Q: The target is a DUF961 family protein from Staphylococcus: MDLVVDFEKTFGEINFLGKEEKEVTKPTSDGGYTKTGEKFYKYTLASEVTGKDIVVKCDKEHEFKRFEPVKLVNGTVKPYVQNSGNFSMVNFSINAEDITSAGASSVDSVPNSKSQSK

The starting antibody Fv, numbered sequentially along each chain, is: VH: QVHLVQSGSELKKPGASVKVSCKASGYNFTRSSLKWVRQAPGQGLEWMGWIDVIFGTPAYAQGFTGRFVFSLDTSVDTAFLEISSLKTEDTGIYYCATRLLRPRRRGPEPWEMRDVWGRGTLVTVSS VL: QSVLTQPPSASGTPGQSVNISCSGSSSLSGVNSFYWYQQLPGTAPKLLIYRDDVRPSGVPDRFSGSKSDTSASLAISGLRSEDEADYYCATYDADLNIYLFGGGTKLTVL

Folding the sequences together gives this model.
């Protein structure tokens, strides 16, 4: 089940850190995998609110400068169970239809509604 | 001013339980993550895991599943680490830490990162 | 399992430069951020470098960080006696949502 998430409230301003090109694979009947020729990208982004990096999958390739502010277009979150030996935890997969530049960084502003204290 | 105030030292026997508290102030506790770090005497830093209200579940590092429980009480902005069935090798200092950002006025990065650490809670387990 | 490897010790004389290495296992990605911490005796760790090479306010510019592929290095120029401490590298793997510390390096200033 994909979760509908308020990304701006959850992550705040997000900034580009890096990307990796990945190729879509499909399992074969002999237990192996075959490349499909289709590509997608994993974007590593800094999150203002959480202070953690997040990974967002997107089929579209863009070039961003390090720390460039970006926005997700139609982002979704899917929880999954991650196993590592005798250890399991819930992790989250983040996908977006697109990632676009958000313009210049807003270093003097805090993400906030119109009802601000001054 | 941002603070993480940890509960005091504990002296316990093997088989007992302990609950360490970490009270936060000066930032939005409910929108943050808080990590727990152990340091045994004379040893290095060991990430135990964290608790993250954004995704609603704690995550534990390998080796810290089972006897170690992270929890929150958001009504008093406090995180807890509970260790059951204590062993002598659980002796060490237990830190809580969170990560904060503030506007950076110079350089290409828009936000300055700061860690805030508690002073640590010494847990001594001895027979 | 990912592992960060540091030399257990390093040394230098006042005024010299020293580098402390941090080698990541092959399971790390080239996009993982590296962090450096200084721990003085009896105190909590202090963030020295974040996101490979960025200094927080209050950290002298004689401390610098760098990254190449899955390895990181902390450089300390103009060594001072107060730099004698334990130094830890760390990395956050955002894909796996895990944080790793290196084993630490005890720096002695002779």
């Amino acid at each position: 089940m994909d979760l509908v998430v308020d990304f701006e409230k959850t992550f705040g301003e997000i900034n580009f850190l890096g990307k990796e090109e990945k190729e879509v694979t499909k399992p074969t009947s002999d237990g192996g995998y075959t490349k499909t020729g289709e590509k997608f990208y994993k974007y590593t982004l800094a999150s203002e609110v959480t202070g953690k990096d997040i990974v967002v999958k997107c089929d579209k390739e863009h070039e961003f400068k390090r720390f460039e502010p970006v926005k997700l277009v139609n982002g979704t979150v899917k929880p999954y169970v991650q196993n590592s030996g005798n250890f399991s935890m819930v992790n989250f997969s983040i996908n977006a239809e697109d990632i676009t530049s958000a313009g210049a960084s807003s270093v003097d502003s805090v993400p906030n509604s119109k009802s601000q204290s001054k | 001013q941002v603070h993480l105030v940890q509960s005091g030292s504990e002296l316990k026997k093997p088989g007992a339980s302990v609950k360490v508290s970490c009270k936060a102030s000066g930032y939005n506790f409910t929108r943050s993550s808080l990590k727990w770090v152990r340091q045994a005497p004379g040893q290095g830093l060991e990430w135990m895991g964290w608790i993250d209200v954004i995704f609603g579940t704690p995550a534990y590092a390998q080796g810290f599943t089972g006897r170690f429980v992270f929890s929150l009480d958001t009504s008093v902005d406090t995180a807890f680490l509970e260790i059951s069935s204590l062993k002598t090798e659980d002796t060490g200092i237990y830190y809580c830490a969170t990560r904060l950002l503030r506007p950076r006025r110079r350089g290409p990065e828009p936000w300055e990162m700061r860690d805030v650490w508690g002073r640590g809670t010494l847990v001594t387990v001895s027979s | 399992q990912s592992v960060l490897t540091q030399p257990p010790s390093a040394s230098g004389t006042p005024g010299q430069s020293v580098n402390i290495s941090c080698s990541g296992s092959s399971s790390l990605s080239g996009v993982n951020s590296f962090y450096w911490y200084q721990q003085l005796p009896g105190t909590a760790p202090k963030l020295l470098i974040y996101r490979d090479d960025v200094r927080p306010s209050g950290v002298p510019d004689r401390f610098s960080g760098s990254k190449s592929d899955t390895s990181a290095s902390l450089a300390i120029s103009g060594l001072r006696s107060e730099d004698e401490a334990d130094y830890y590298c760390a990395t956050y793997d955002a894909d796996l949502n895990i944080y790793l510390f290196g084993g630490g390096t005890k720096l002695t200033v002779l």

A: All structures and outcomes here come from prediction rather than measurement, so real binding may differ.

Q: Should I worry that light Ser29His will wreck binding?

A: No, predicted binding stays about the same. In CDR-L1, light Ser29 hydrogen-bonds to target Glu20, whereas histidine only grazes it. Losing that bond has no clear cost here, but nothing is gained, so the starting design remains the current lead.

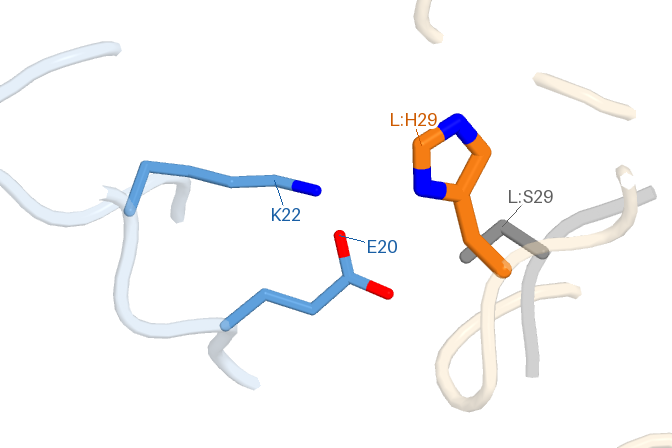
Light Ser29His near target Glu20 and Lys22, with the old side chain gray, the new one orange and target residues blue. Dashes in these pictures mark polar contacts in a single prediction; the text goes by what most predictions agree on, which may be fewer bonds.

Q: I need something at least as good as the current lead. Does light Ala94Asp clear that bar?

A: No, it is predicted to fall far short. Light Ala94, in CDR-L3, rests against target Asp53 and Ile54, and with aspartate there the complex cannot be placed reliably. A larger, negative side chain probably crowds this spot and repels target Asp53. Alanine stays.

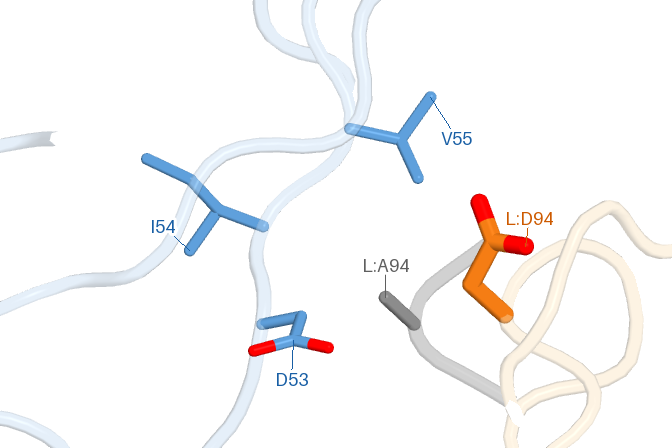
Light Ala94Asp with target Asp53, Ile54 and Val55.

Q: In which direction does light Ile98Arg push binding?

A: Upward, in the prediction, and this mutant becomes the current lead. Neither residue at this CDR-L3 position keeps a consistent contact with the target. A hydrogen bond appears elsewhere, between heavy Trp111 and target Asn15, so the benefit may be indirect.

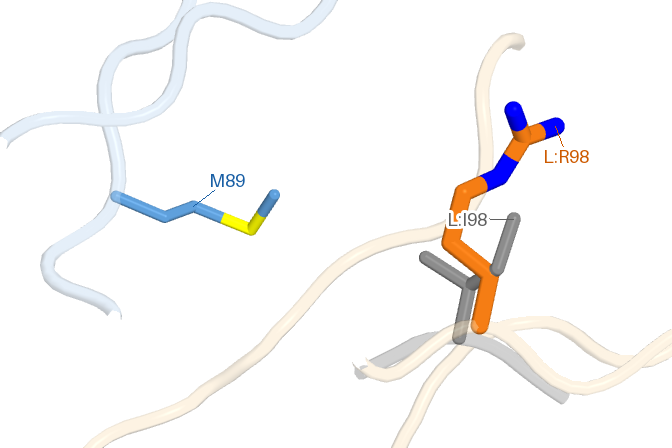
Light Ile98Arg with target Met89.

Q: Is light Ser29Asn likely to damage binding?

A: Yes, binding is predicted to worsen, so serine stays. Its hydrogen bond to target Glu20 gives way to a glancing contact. Elsewhere, heavy Pro110 leaves target Phe67, heavy Trp111 loses its bond to target Asn15, and light Leu96 loses a backbone hydrogen bond to target Gln82. Since histidine gives up the Glu20 bond without a penalty, these wider losses may matter more.

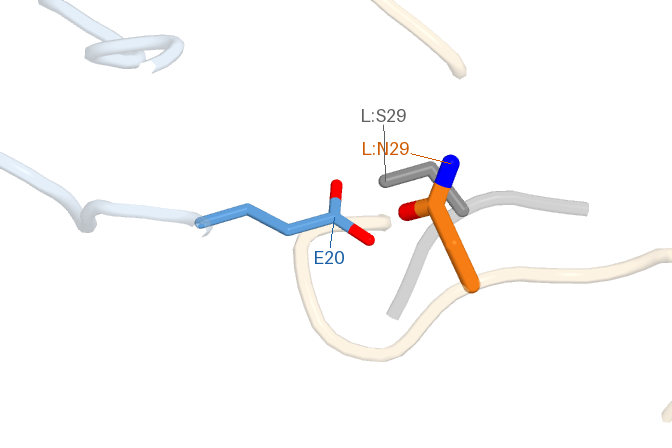
Light Ser29Asn with target Glu20.

Q: Does light Ser33Thr at least match the current lead?

A: No, its modelled binding is weaker, and it is dropped. In the current lead, light Ser33 of CDR-L1 only brushes target Leu17 and Asp53, while threonine hydrogen-bonds to that aspartate. This looks like a gain, so the contacts don't explain the decline.

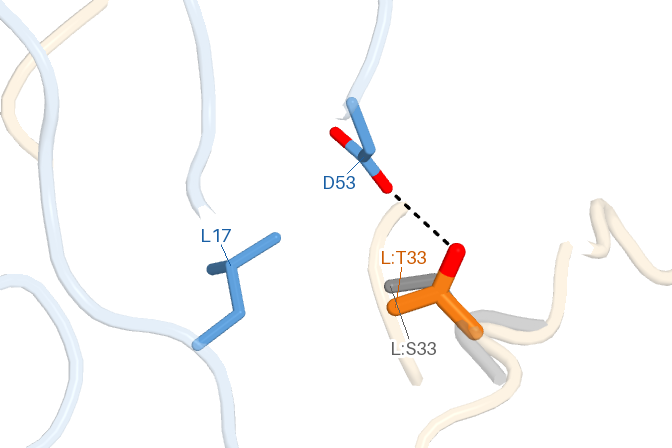
Light Ser33Thr with target Leu17 and Asp53.

Q: Which way does binding move with light Tyr92Asp and light Asp95Glu together?

A: It is predicted to rise, and both CDR-L3 mutations join the current lead. Light Tyr92 lies against target Lys52 and Asp53; aspartate keeps only the contact with Asp53, bringing like charges close. Light Glu95 preserves the packing and salt bridge with target Lys42, but gives up the contact with target Val55 and the backbone hydrogen bond to target Asn91.

Heavy Leu101 also leaves target Gly51, and light Leu96 loses its bond to target Gln82. These mostly unfavorable-looking changes don't account for the improvement, and neither mutation can be credited alone.

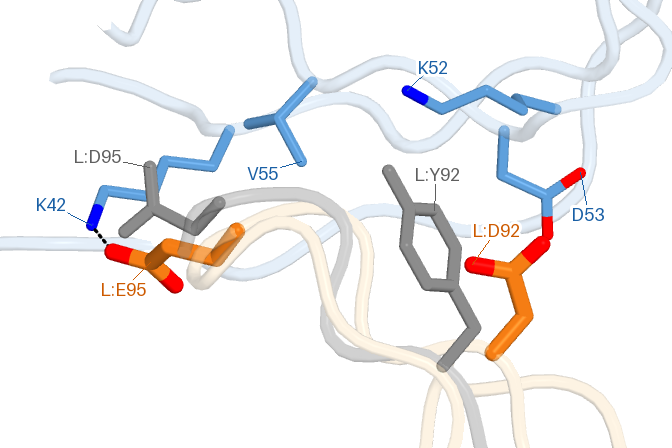
Light Tyr92Asp and Asp95Glu with target Lys42, Lys52, Asp53 and Val55.

Q: Should I be concerned about combining heavy Trp111Gln with light Asp92Leu?

A: No, the pair is expected to leave binding alone. In CDR-H3, tryptophan's packing against target Glu13 and Glu48 is replaced by glutamine's hydrogen bonds to target Glu13 and Asn15. Light Leu92 removes the like-charge pairing and touches both target Lys52 and Asp53, while heavy Arg104 gains contact with target Pro69. The mutations could each be neutral or could cancel out, and neither is kept.

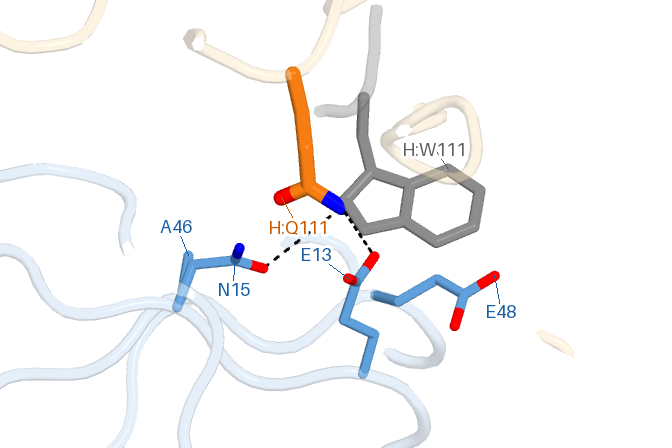
Heavy Trp111Gln with target Glu13, Asn15, Ala46 and Glu48.

Q: Is the light Gly30Glu mutant as good as the current lead?

A: Yes, it matches it in predicted binding, without replacing it. This CDR-L1 glycine just skims target Glu20, and glutamate finds no lasting partner, which may be why the added charge matters little.

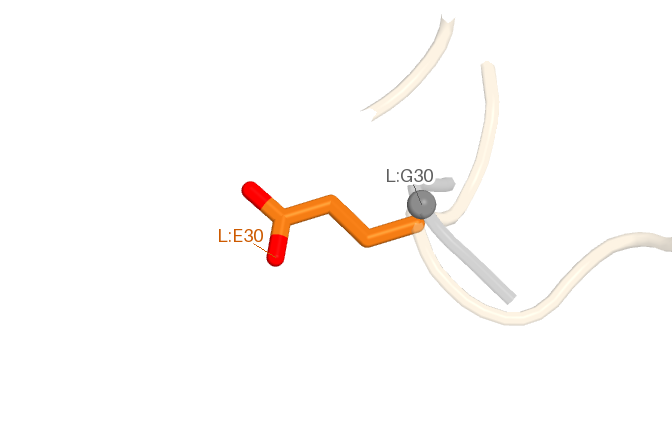
Close-up of light Gly30Glu.

Q: Where do heavy Arg31Ser and heavy Glu109Leu together take binding?

A: Downward, by prediction, so both are set aside. Heavy Arg31 in CDR-H1 leans on target Val49, while the shorter serine hardly reaches target Val49 and Thr50. Heavy Glu109 in CDR-H3 sits against target Phe67, a contact leucine fails to hold. Heavy Ser33 also loses its hydrogen bond to the backbone of target Thr50. Either mutation, or both, could be responsible.

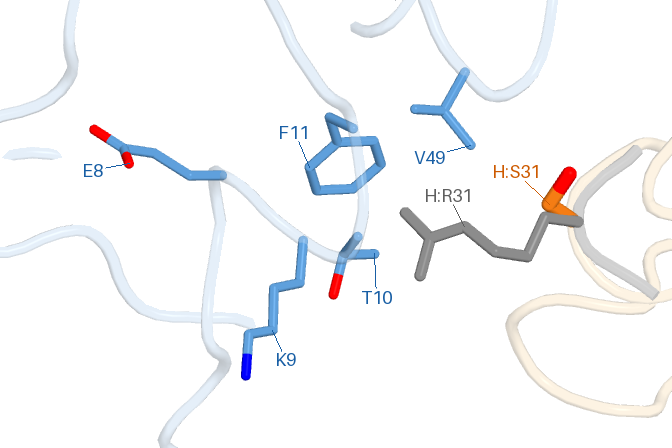
Heavy Arg31Ser with target Glu8, Lys9, Thr10, Phe11 and Val49.

Q: I'm worried light Val31Thr might spoil binding. Should I be?

A: No, it is predicted to enhance binding, and this mutant becomes the current lead. In CDR-L1, valine packs against target Gly18, Glu20 and Thr44. Threonine packs against target Gly18 and Lys19 and hydrogen-bonds to target Thr44. It keeps valine's branched shape while swapping a methyl for a hydroxyl, which likely suits this polar patch.

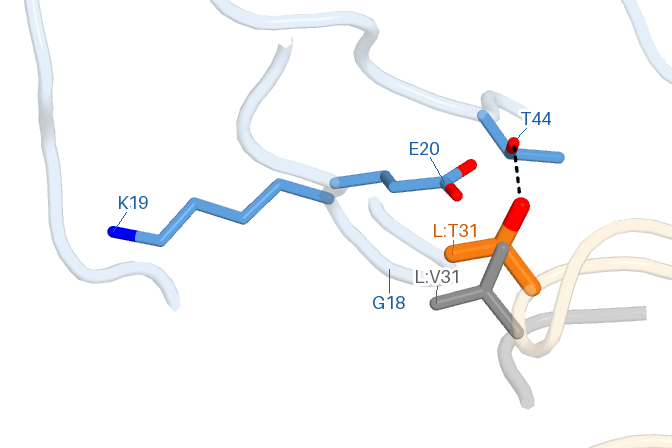
Light Val31Thr with target Gly18, Lys19, Glu20 and Thr44.

Q: Does light Asp92Arg hold up against the current lead?

A: No, computed binding is far worse, and aspartate stays. In the current lead, light Asp92 touches target Asp53 and hydrogen-bonds to its backbone despite their shared charge. Arginine yields no trustworthy binding arrangement. Tyrosine, aspartate and leucine are all accommodated here, so the trouble may be a long, positive side chain near target Lys52.

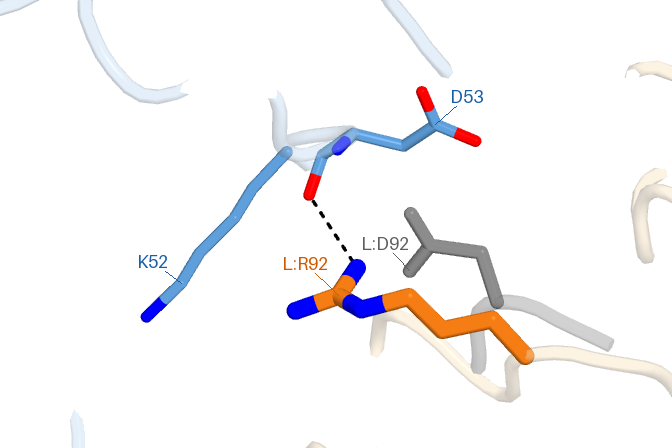
Light Asp92Arg with target Lys52 and Asp53.

Q: Does heavy Thr57Gln push binding up or down?

A: Neither; predicted binding stays put, as does the current lead. This CDR-H2 threonine has no stable target contact, and glutamine only just reaches target Val90, apparently too lightly to matter.

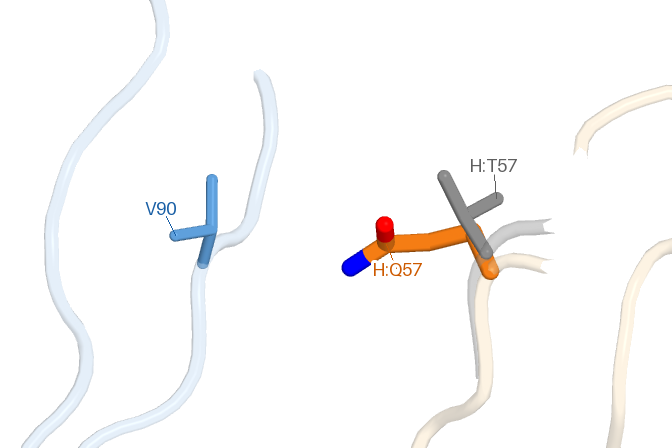
Heavy Thr57Gln with target Val90.

Q: Is heavy Trp111Lys a threat to binding?

A: No, modelled binding is much the same, and tryptophan stays. It hydrogen-bonds to target Glu13 and lies against target Glu13, Glu48 and Val107. Lysine loses Val107 but still touches both glutamates, forming a salt bridge with Glu13 and a hydrogen bond to target Asn15. The antibody shifts, with heavy Arg99 meeting target Gly51 and heavy Ser33 losing its bond to target Thr50. The gains and losses plausibly balance.

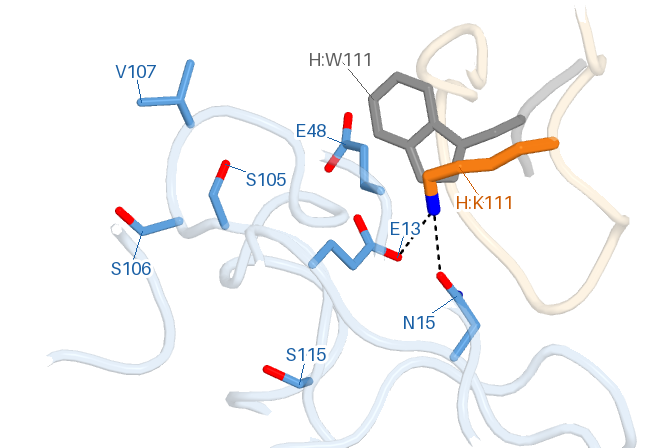
Heavy Trp111Lys with target residues including Glu13, Asn15, Glu48 and Val107.

Q: Does pairing heavy Thr57Gln with heavy Trp111Lys meet the current lead's standard?

A: Yes, it is predicted to be about level, so the current lead stands. Heavy Gln57, like threonine, holds no regular contact. Heavy Lys111 again trades target Val107 for the salt bridge with target Glu13 and the bond to target Asn15. The antibody shifts here too, and heavy Glu109 leaves target Phe67.

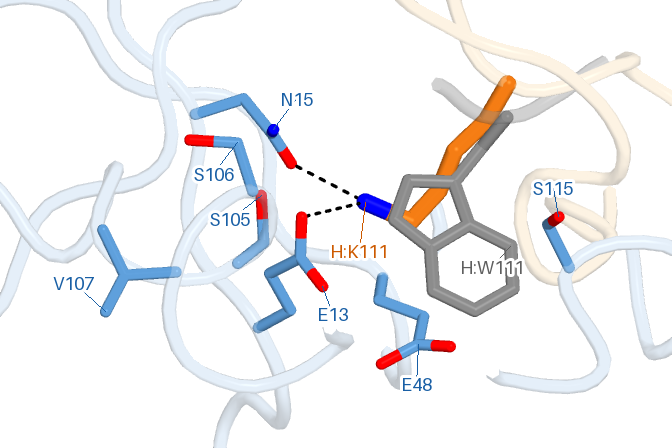
Heavy Trp111Lys in the double mutant, with target residues including Glu13, Asn15, Glu48 and Val107.

Q: Which design comes out best overall?

A: The one carrying light Val31Thr, Tyr92Asp, Asp95Glu and Ile98Arg, with the heavy chain unchanged. Its interface is modelled with confidence, and it is predicted to bind far better than the start. Its sequence is: VH: QVHLVQSGSELKKPGASVKVSCKASGYNFTRSSLKWVRQAPGQGLEWMGWIDVIFGTPAYAQGFTGRFVFSLDTSVDTAFLEISSLKTEDTGIYYCATRLLRPRRRGPEPWEMRDVWGRGTLVTVSS VL: QSVLTQPPSASGTPGQSVNISCSGSSSLSGTNSFYWYQQLPGTAPKLLIYRDDVRPSGVPDRFSGSKSDTSASLAISGLRSEDEADYYCATDDAELNRYLFGGGTKLTVL

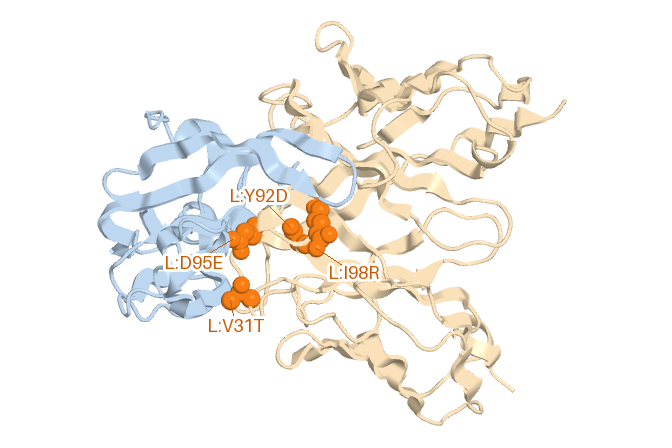
The final complex, with the target pale blue, the antibody pale orange and the side chains that differ from the start as orange spheres.

Q: What does this target want from a binder?

A: The predictions favor acidic partners for its basic residues: light Glu95 for target Lys42, heavy Asp52 for target Lys52, and light Asp52 and Asp53 for target Arg66. Light Arg51 supplies the opposite pairing with target Asp53. Of these, only light position 95 is varied, so the others rest on modelled contacts alone.

In CDR-L1, they favor small hydroxyl side chains: light Ser29 by target Glu20, light Thr31 by target Thr44, and light Ser33 by target Asp53. In CDR-L3, they favor a small alanine at light 94, light Asp92 together with Glu95, and light Arg98 despite its lack of a steady contact. Heavy position 111 accepts tryptophan or lysine, and perhaps glutamine, each able to make a polar contact with target Glu13. Heavy Arg31 and Glu109 are worth retaining against target Val49 and Phe67, while the mutations at light 30 and heavy 57 change little.

Above all, the predictions argue against aspartate at light 94 and arginine at light 92, both facing the target strand from Lys52 to Ile54. Less strongly, they disfavor asparagine at light 29, threonine at light 33, and heavy Arg31Ser combined with Glu109Leu.